# Designing a minibinder against a helical face of a cowpea GTE12-like protein

A surface that mixes greasy side chains with positive charges poses an awkward chemical problem: a binder must cover the nonpolar parts without stranding charged groups away from water. Such is the site considered here, where methionines and a tryptophan lie among lysines and arginines. The target is the transcription factor GTE12-like from Vigna unguiculata, possibly a single domain of it.

Target sequence: MSQKEWKKREKKRKVEDATRMDNCKRMQCWMMMKRLMVGRYAWVFKKNDLNKKIMSLRDIELKLKRLEYSKVDDFADDMRKVFSYPLGYPSKSEVHRIAREISQSFEFKWKTTKNKWILEKQNL

Starting minibinder, 66 residues: QSDSSSSDSDAELDRMYAEFAKELKEEMEEYENGGKKDDDSITRSDWDEIFRDAPKFLSMLLKQNQ

A model of the two together, with the target as the first chain:
Amino acid sequence: MSQKEWKKREKKRKVEDATRMDNCKRMQCWMMMKRLMVGRYAWVFKKNDLNKKIMSLRDIELKLKRLEYSKVDDFADDMRKVFSYPLGYPSKSEVHRIAREISQSFEFKWKTTKNKWILEKQNL
Amino acid sequence: QSDSSSSDSDAELDRMYAEFAKELKEEMEEYENGGKKDDDSITRSDWDEIFRDAPKFLSMLLKQNQ
């Protein structure tokens, strides 16, 4: 096995370890979700509550409380499902514009947060 | 070194909640001072409800740490 292959496998293992869900990460995920529930654009995501087949912020909160996320990215995938409904509005609509802004803000925060978790594992 | 998933985890959760509660309080004060409203703007009572819900979530997480 080459040095490059060994290094790649070890990096992958560290990322998997650092991104396993735990209570500290659950609290951070919960805070990200709750800001959207109480923020000035909460009304955009309350529309998801009208259809039980559409993922809602309330659904995500219940899954967090029930420890139903084993990997942190499973939480992010559910958040993306929540965003997909208002992103389906016409592109010139206020709902779509808000959802796009929030989705982009979430992806930036998520990338930064995951990097922080990975660095904390390496440093400690 | 052994896994330190006991009282150290509980203390970390408490610190995270305190920081989050402080940030939410600051955001609520900015919201009231800014005066901007939209159709379904969040009320003071909605903010109060969230502050009641957050300790319940934290308490549940602390119980999961045995």

All structures and binding effects described here are computed predictions, and none has been measured.

The binder meets the target with two helices and their connecting loop. On helix 1, L13, M16, Y17 and F20 cover a patch including the target's C24, M27 and M31, while E23 and E27 pair with its R35. Helix 2 runs from the target's V38 past W30 to N23. Each step mutates the reference, the best design so far, and is compared with it. Mutations always refer to the binder.

## The helices around the target's M27 and W30

The first step, L61N, is predicted to be harmful. Leucine in this helix 2 position rests against the target's N23, R26 and M27, and forms a backbone hydrogen bond with N23. With asparagine, no reliable binding arrangement emerges, plausibly because a shorter, polar side chain cannot cover the same surface.

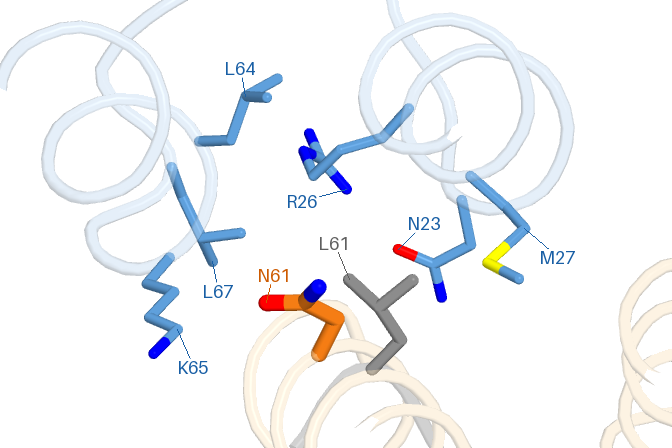
L61N beside the target's N23, R26 and M27, with the old side chain gray, the new one orange and target residues blue. Here and below, any dashes link polar atoms that lie close in one sampled model; the text follows the consensus of the predictions, so the two can differ.

M60F is predicted to be harmless. Phenylalanine lies against the target's K65, as methionine does. The binder shifts, gaining packing on the target's V38 and W30 through helix 2 but losing some through helix 1, along with the E23 salt bridge. The starting design remains the reference.

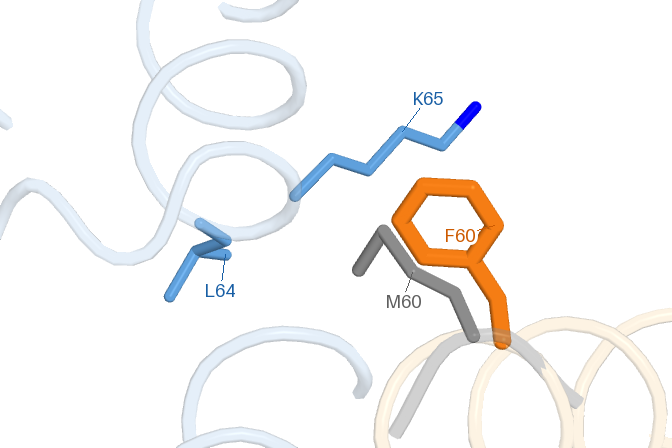
M60F next to the target's L64 and K65.

Combining D38E, I50L and M60P is expected to give a weaker binder. In the reference, D38 has no steady partner, I50 touches the target's K34 and V38, and M60 its K65. The variant cannot be placed with confidence. Proline may disrupt helix 2, but the mutations cannot be judged separately.

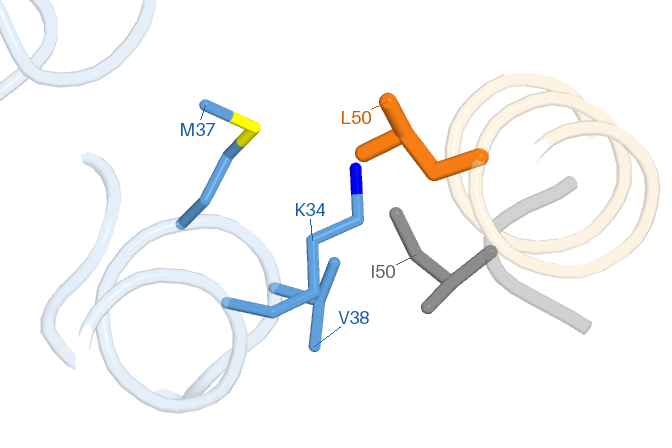
I50L near the target's K34, M37 and V38.

Y17R, on helix 1, should be harmless and is not adopted. Tyrosine touches the target's M27, whereas arginine finds no lasting partner. As the binder shifts, F20 moves onto M27, which may compensate for the packing lost from positions 13, 16 and 17.

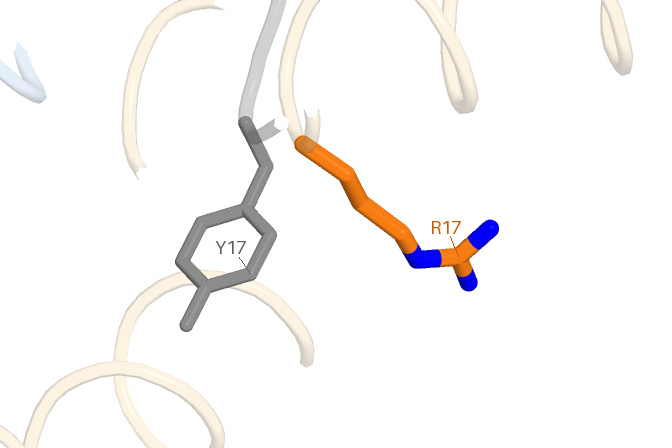
Y17R, with the old binder overlaid on the new pose and no target residue near enough to draw.

Together, A54V, F57G and L61Q are predicted to be harmful. A54 normally sits on the target's W30, while F57 spans its R26, M27, W30, L64 and K65, beside the patch under L61. No dependable complex results. Removing a ring and making the leucine polar probably strips much of this nonpolar cover, though individual shares are unknown.

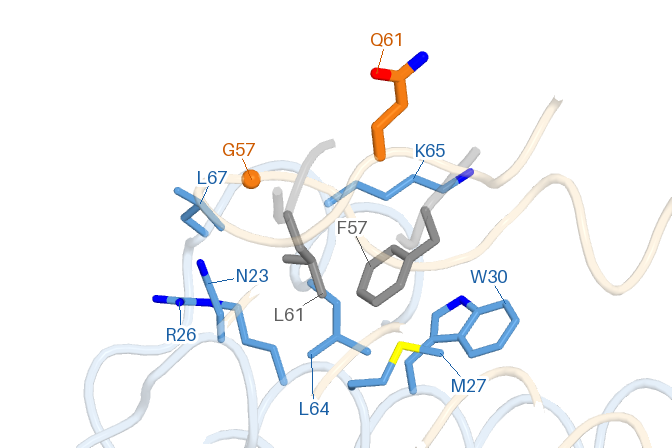
F57G and L61Q overlaid on the earlier pose, among the target's N23, R26, M27 and W30.

With M60W, the expected binding is about unchanged, and the reference stays. Tryptophan keeps the contact with the target's K65. Since methionine, phenylalanine and tryptophan fare alike, this position appears to have room for bulk without rewarding it.

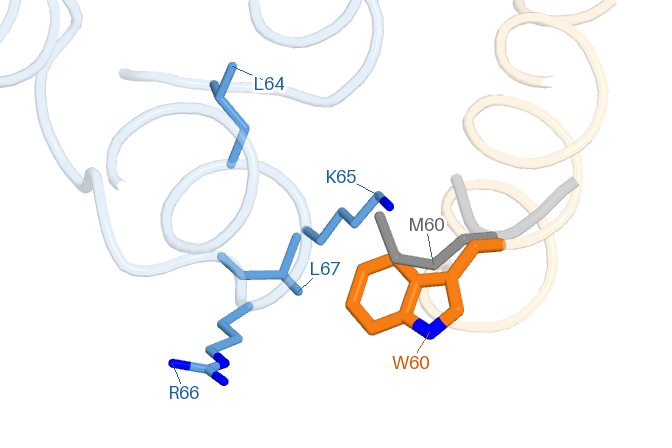
M60W alongside the target's L64, K65, R66 and L67.

## Helix 2 and the connecting loop

W47A is expected to make a far stronger binder and becomes the reference. Tryptophan leans on the target's V38, while alanine has no steady target contact. The binder settles differently: D46 reaches V38, and D40 in the loop hydrogen-bonds to the target's S105 and, through a backbone interaction, R35. Some contacts go, including the E23 salt bridge. The large ring may have been obstructing a better overall fit.

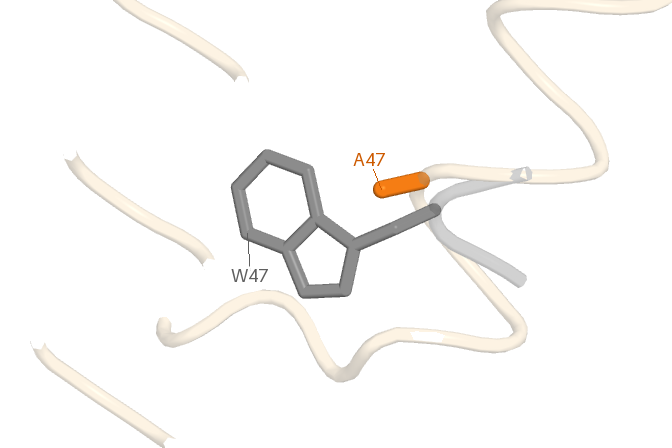
W47A, with the old binder superimposed on the new pose and no target residue within drawing range.

The next step, I50T, is predicted to be harmful. Isoleucine now covers the target's R35 and V38, but threonine touches only K34. The binder moves, D40 loses its new hydrogen bonds, and D53 approaches the target's like-charged E61. The smaller, more polar side chain seems unable to hold the favorable arrangement.

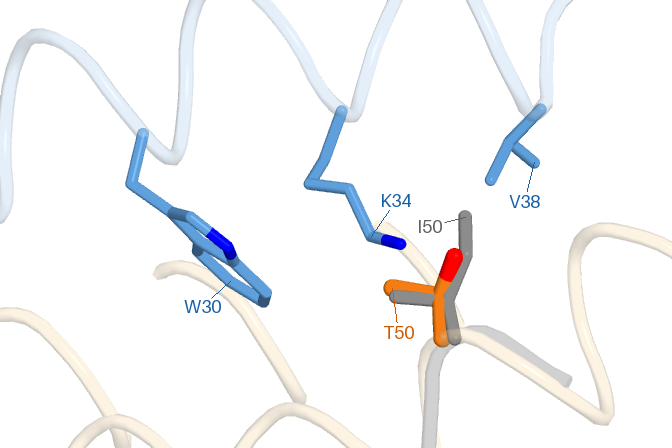
I50T by the target's W30, K34 and V38, with the old binder overlaid on the new pose.

Repeated on this reference, L61N is predicted to be very harmful. Leucine still covers the target's N23, R26 and M27, and asparagine again leaves the binder without a convincing placement. The gain from W47A apparently does not make this patch dispensable.

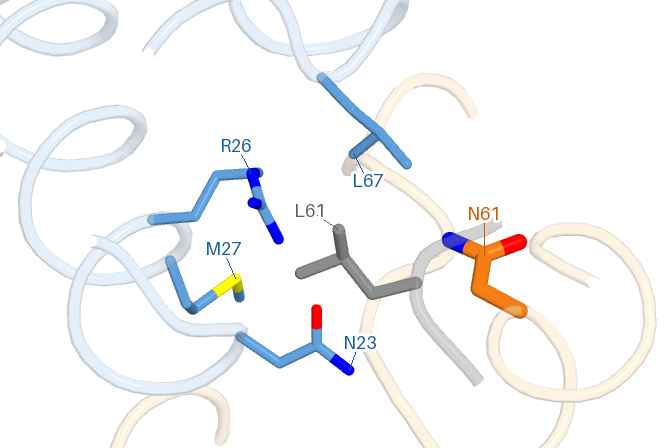
L61N facing the target's N23, R26, M27 and L67.

A much weaker binder is expected from K22A, I42A and I50T together. K22 has no regular target partner, but both isoleucines contact the target's R35, and I50 also its V38. The complex becomes uncertain. I50T is unfavorable alone, and trimming I42 may compound the loss, although that is not isolated.

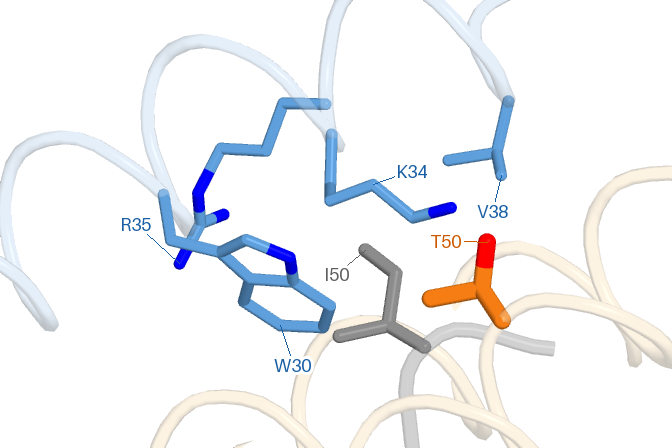
I50T among the target's W30, K34, R35 and V38.

A47L is predicted to be very harmful. Neither side chain steadily touches the target, and the only contact lost is between the binder's L13 and the target's M27, which hardly explains so large an effect. With both leucine and tryptophan faring worse than alanine, a size limit seems likely, perhaps within the binder's own fold.

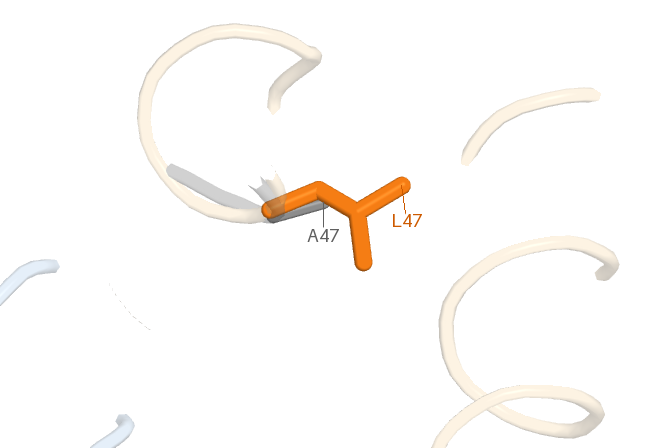
A47L, with no target residue close enough to appear.

## Helix 1 and its neighboring contacts

S9E, M16L and Q64L are jointly predicted to be helpful, and all three enter the reference. Glutamate grazes the target's C24, where serine had no steady contact. L16 keeps the target's C24 and Q28 but releases M27, as does Y17, and L61 loses its backbone hydrogen bond. The binder's new L64 rests on the target's L67, possibly a better nonpolar match than glutamine. No single mutation can take the credit.

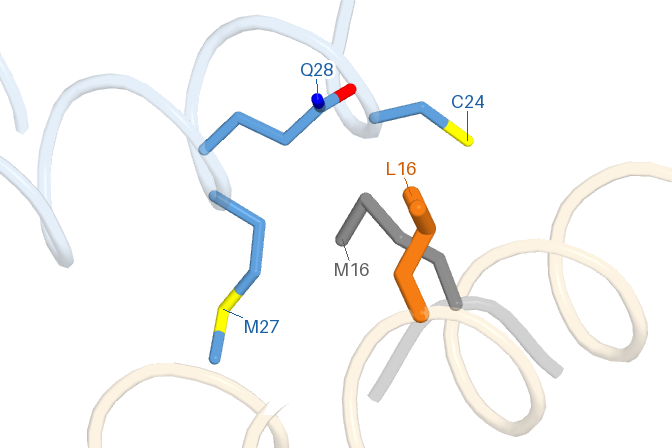
M16L against the target's C24, M27 and Q28.

For L16M, F20H and A54Q, the prediction is a much weaker binder. The original residues contact the target's C24 and Q28, M31, and W30, respectively; the variant has no trustworthy pose. Methionine served at position 16 earlier, so suspicion falls on the polar replacements facing M31 and W30, without proof against either.

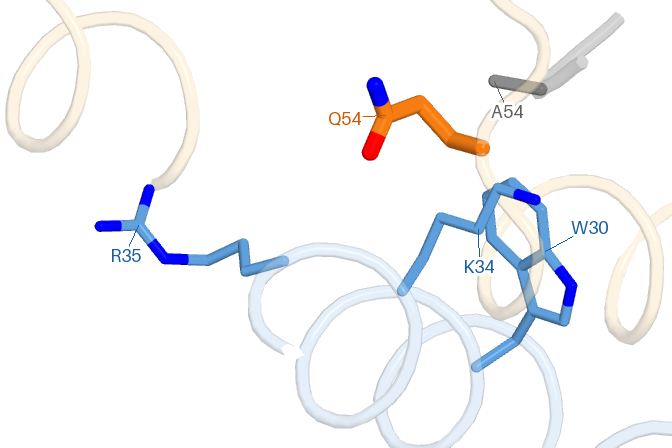
A54Q near the target's W30, K34 and R35, with the variant overlaid on the earlier pose.

The combination of L16V, F20M and I42T is predicted to be harmful. Valine retains the contacts of leucine, M20 extends from the target's M31 to M27 and Q28, and T42 hydrogen-bonds to R35, which isoleucine only brushes. However, the loop's D38 and D39 lose their hold on the target's R40, Y41 and R97. Added local contacts need not mean a better modelled complex.

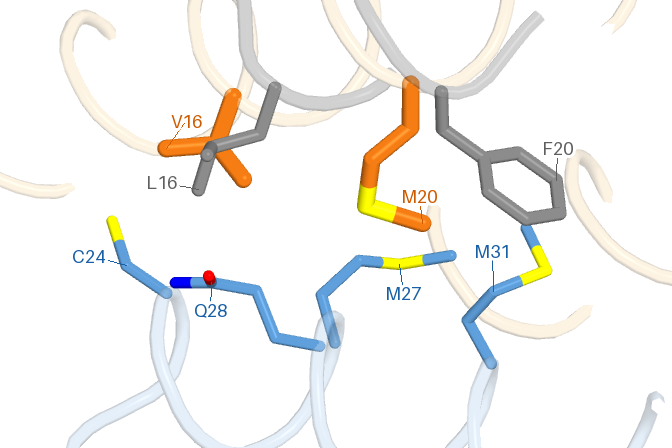
L16V and F20M over the target's C24, M27, Q28 and M31.

E27R is expected to yield a stronger binder and is carried forward. It replaces a salt bridge to the target's R35 with a nearby positive charge, and the loop loses its links to the target's R40 and R97. The binder's L24 now packs against R35, which may compensate, but the contacts do not clearly explain the gain.

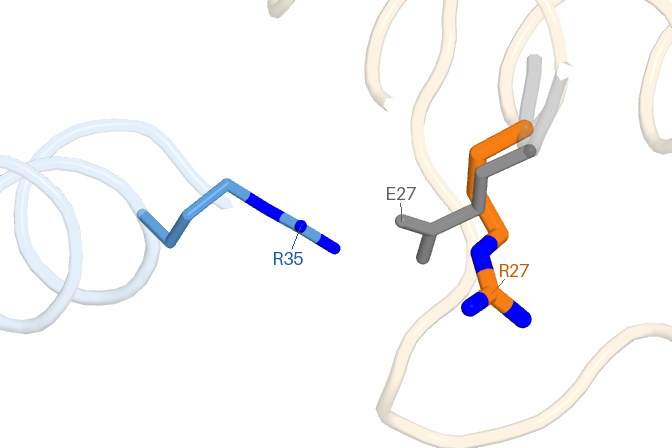
E27R beside the target's R35.

## The region around the target's N23 and C24

In this background, L61N is predicted to be very harmful. Asparagine hydrogen-bonds to the target's R26 but gives up the leucine's packing on N23, R26 and M27. Farther away, L24 and E49 lose contact with the target's R35 and V38. A polar bond appears to be a poor substitute for nonpolar cover here.

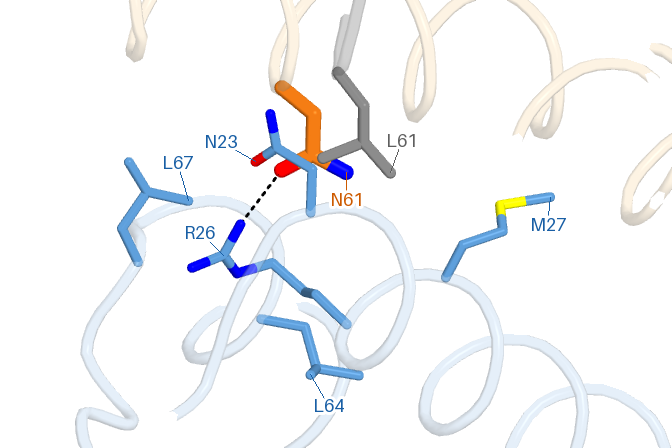
L61N surrounded by the target's N23, R26, M27, L64 and L67.

E9Y is expected to leave a far weaker binder. In the current reference, E9 hydrogen-bonds to the backbone of the target's N23. Tyrosine merely skims C24, and the binder's L24 slips off R35. This suggests that the glutamate helps to position helix 1.

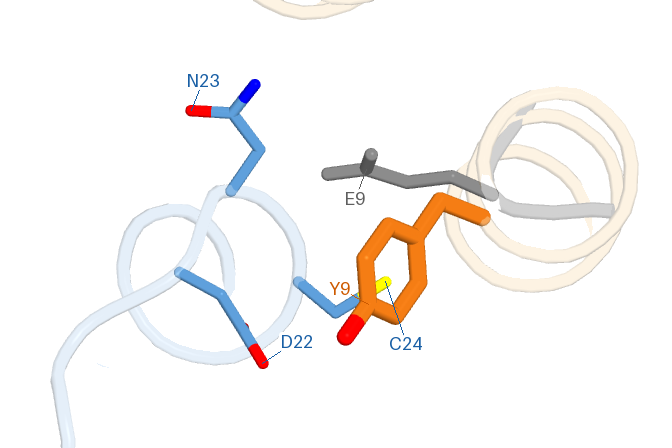
E9Y next to the target's D22, N23 and C24.

The prediction for A18D is very harmful. A18 has no steady target contact, yet the variant lacks a credible bound arrangement. Interface contacts offer no explanation; aspartate, a poor helix former, may destabilize helix 1.

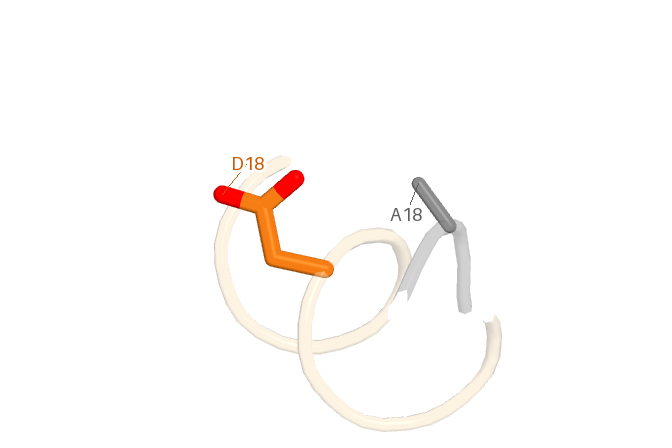
A18D overlaid on the earlier pose, with no target residue near enough to show.

## What the target asks of a binder

The best design carries S9E, M16L, E27R, W47A and Q64L. It has a confidently modelled interface and is expected to be a far stronger binder than the starting design.

Final sequence: QSDSSSSDEDAELDRLYAEFAKELKERMEEYENGGKKDDDSITRSDADEIFRDAPKFLSMLLKLNQ

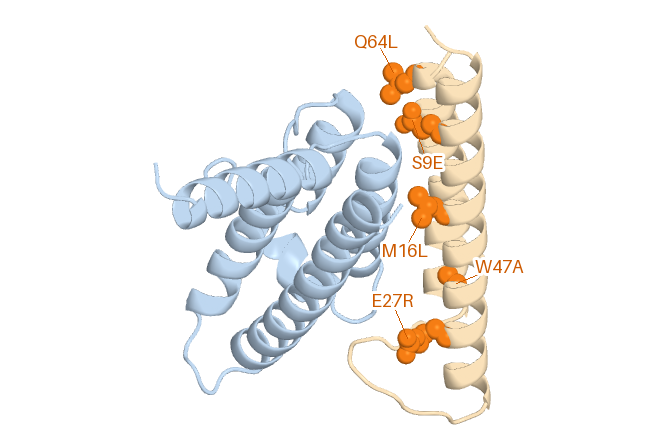
The final complex, with the target pale blue, the binder pale orange and side chains that differ from the start as orange spheres.

The predictions favor nonpolar cover from helix 2, most clearly leucine at 61 over the target's N23, R26 and M27, and isoleucine at 50 over its K34, R35 and V38. F57 and A54 cover the target's W30, and L13, L16 and F20 the stretch from C24 to M31, though none is tested alone.

Polar contacts flank this packing: the binder's E9 and N65 bond to the target's N23, D40 to its R35, and D53 to its K34. Position 27 favors arginine over glutamate, so charge pairing alone is an unreliable guide. Position 60 tolerates large aromatic residues, and position 17 accepts arginine, at least in the starting design.

The predictions favor keeping alanine at 47 and 18, even though neither steadily touches the target. They argue against bulk at 47, aspartate at 18, tyrosine at 9, and small polar side chains at 50 or 61.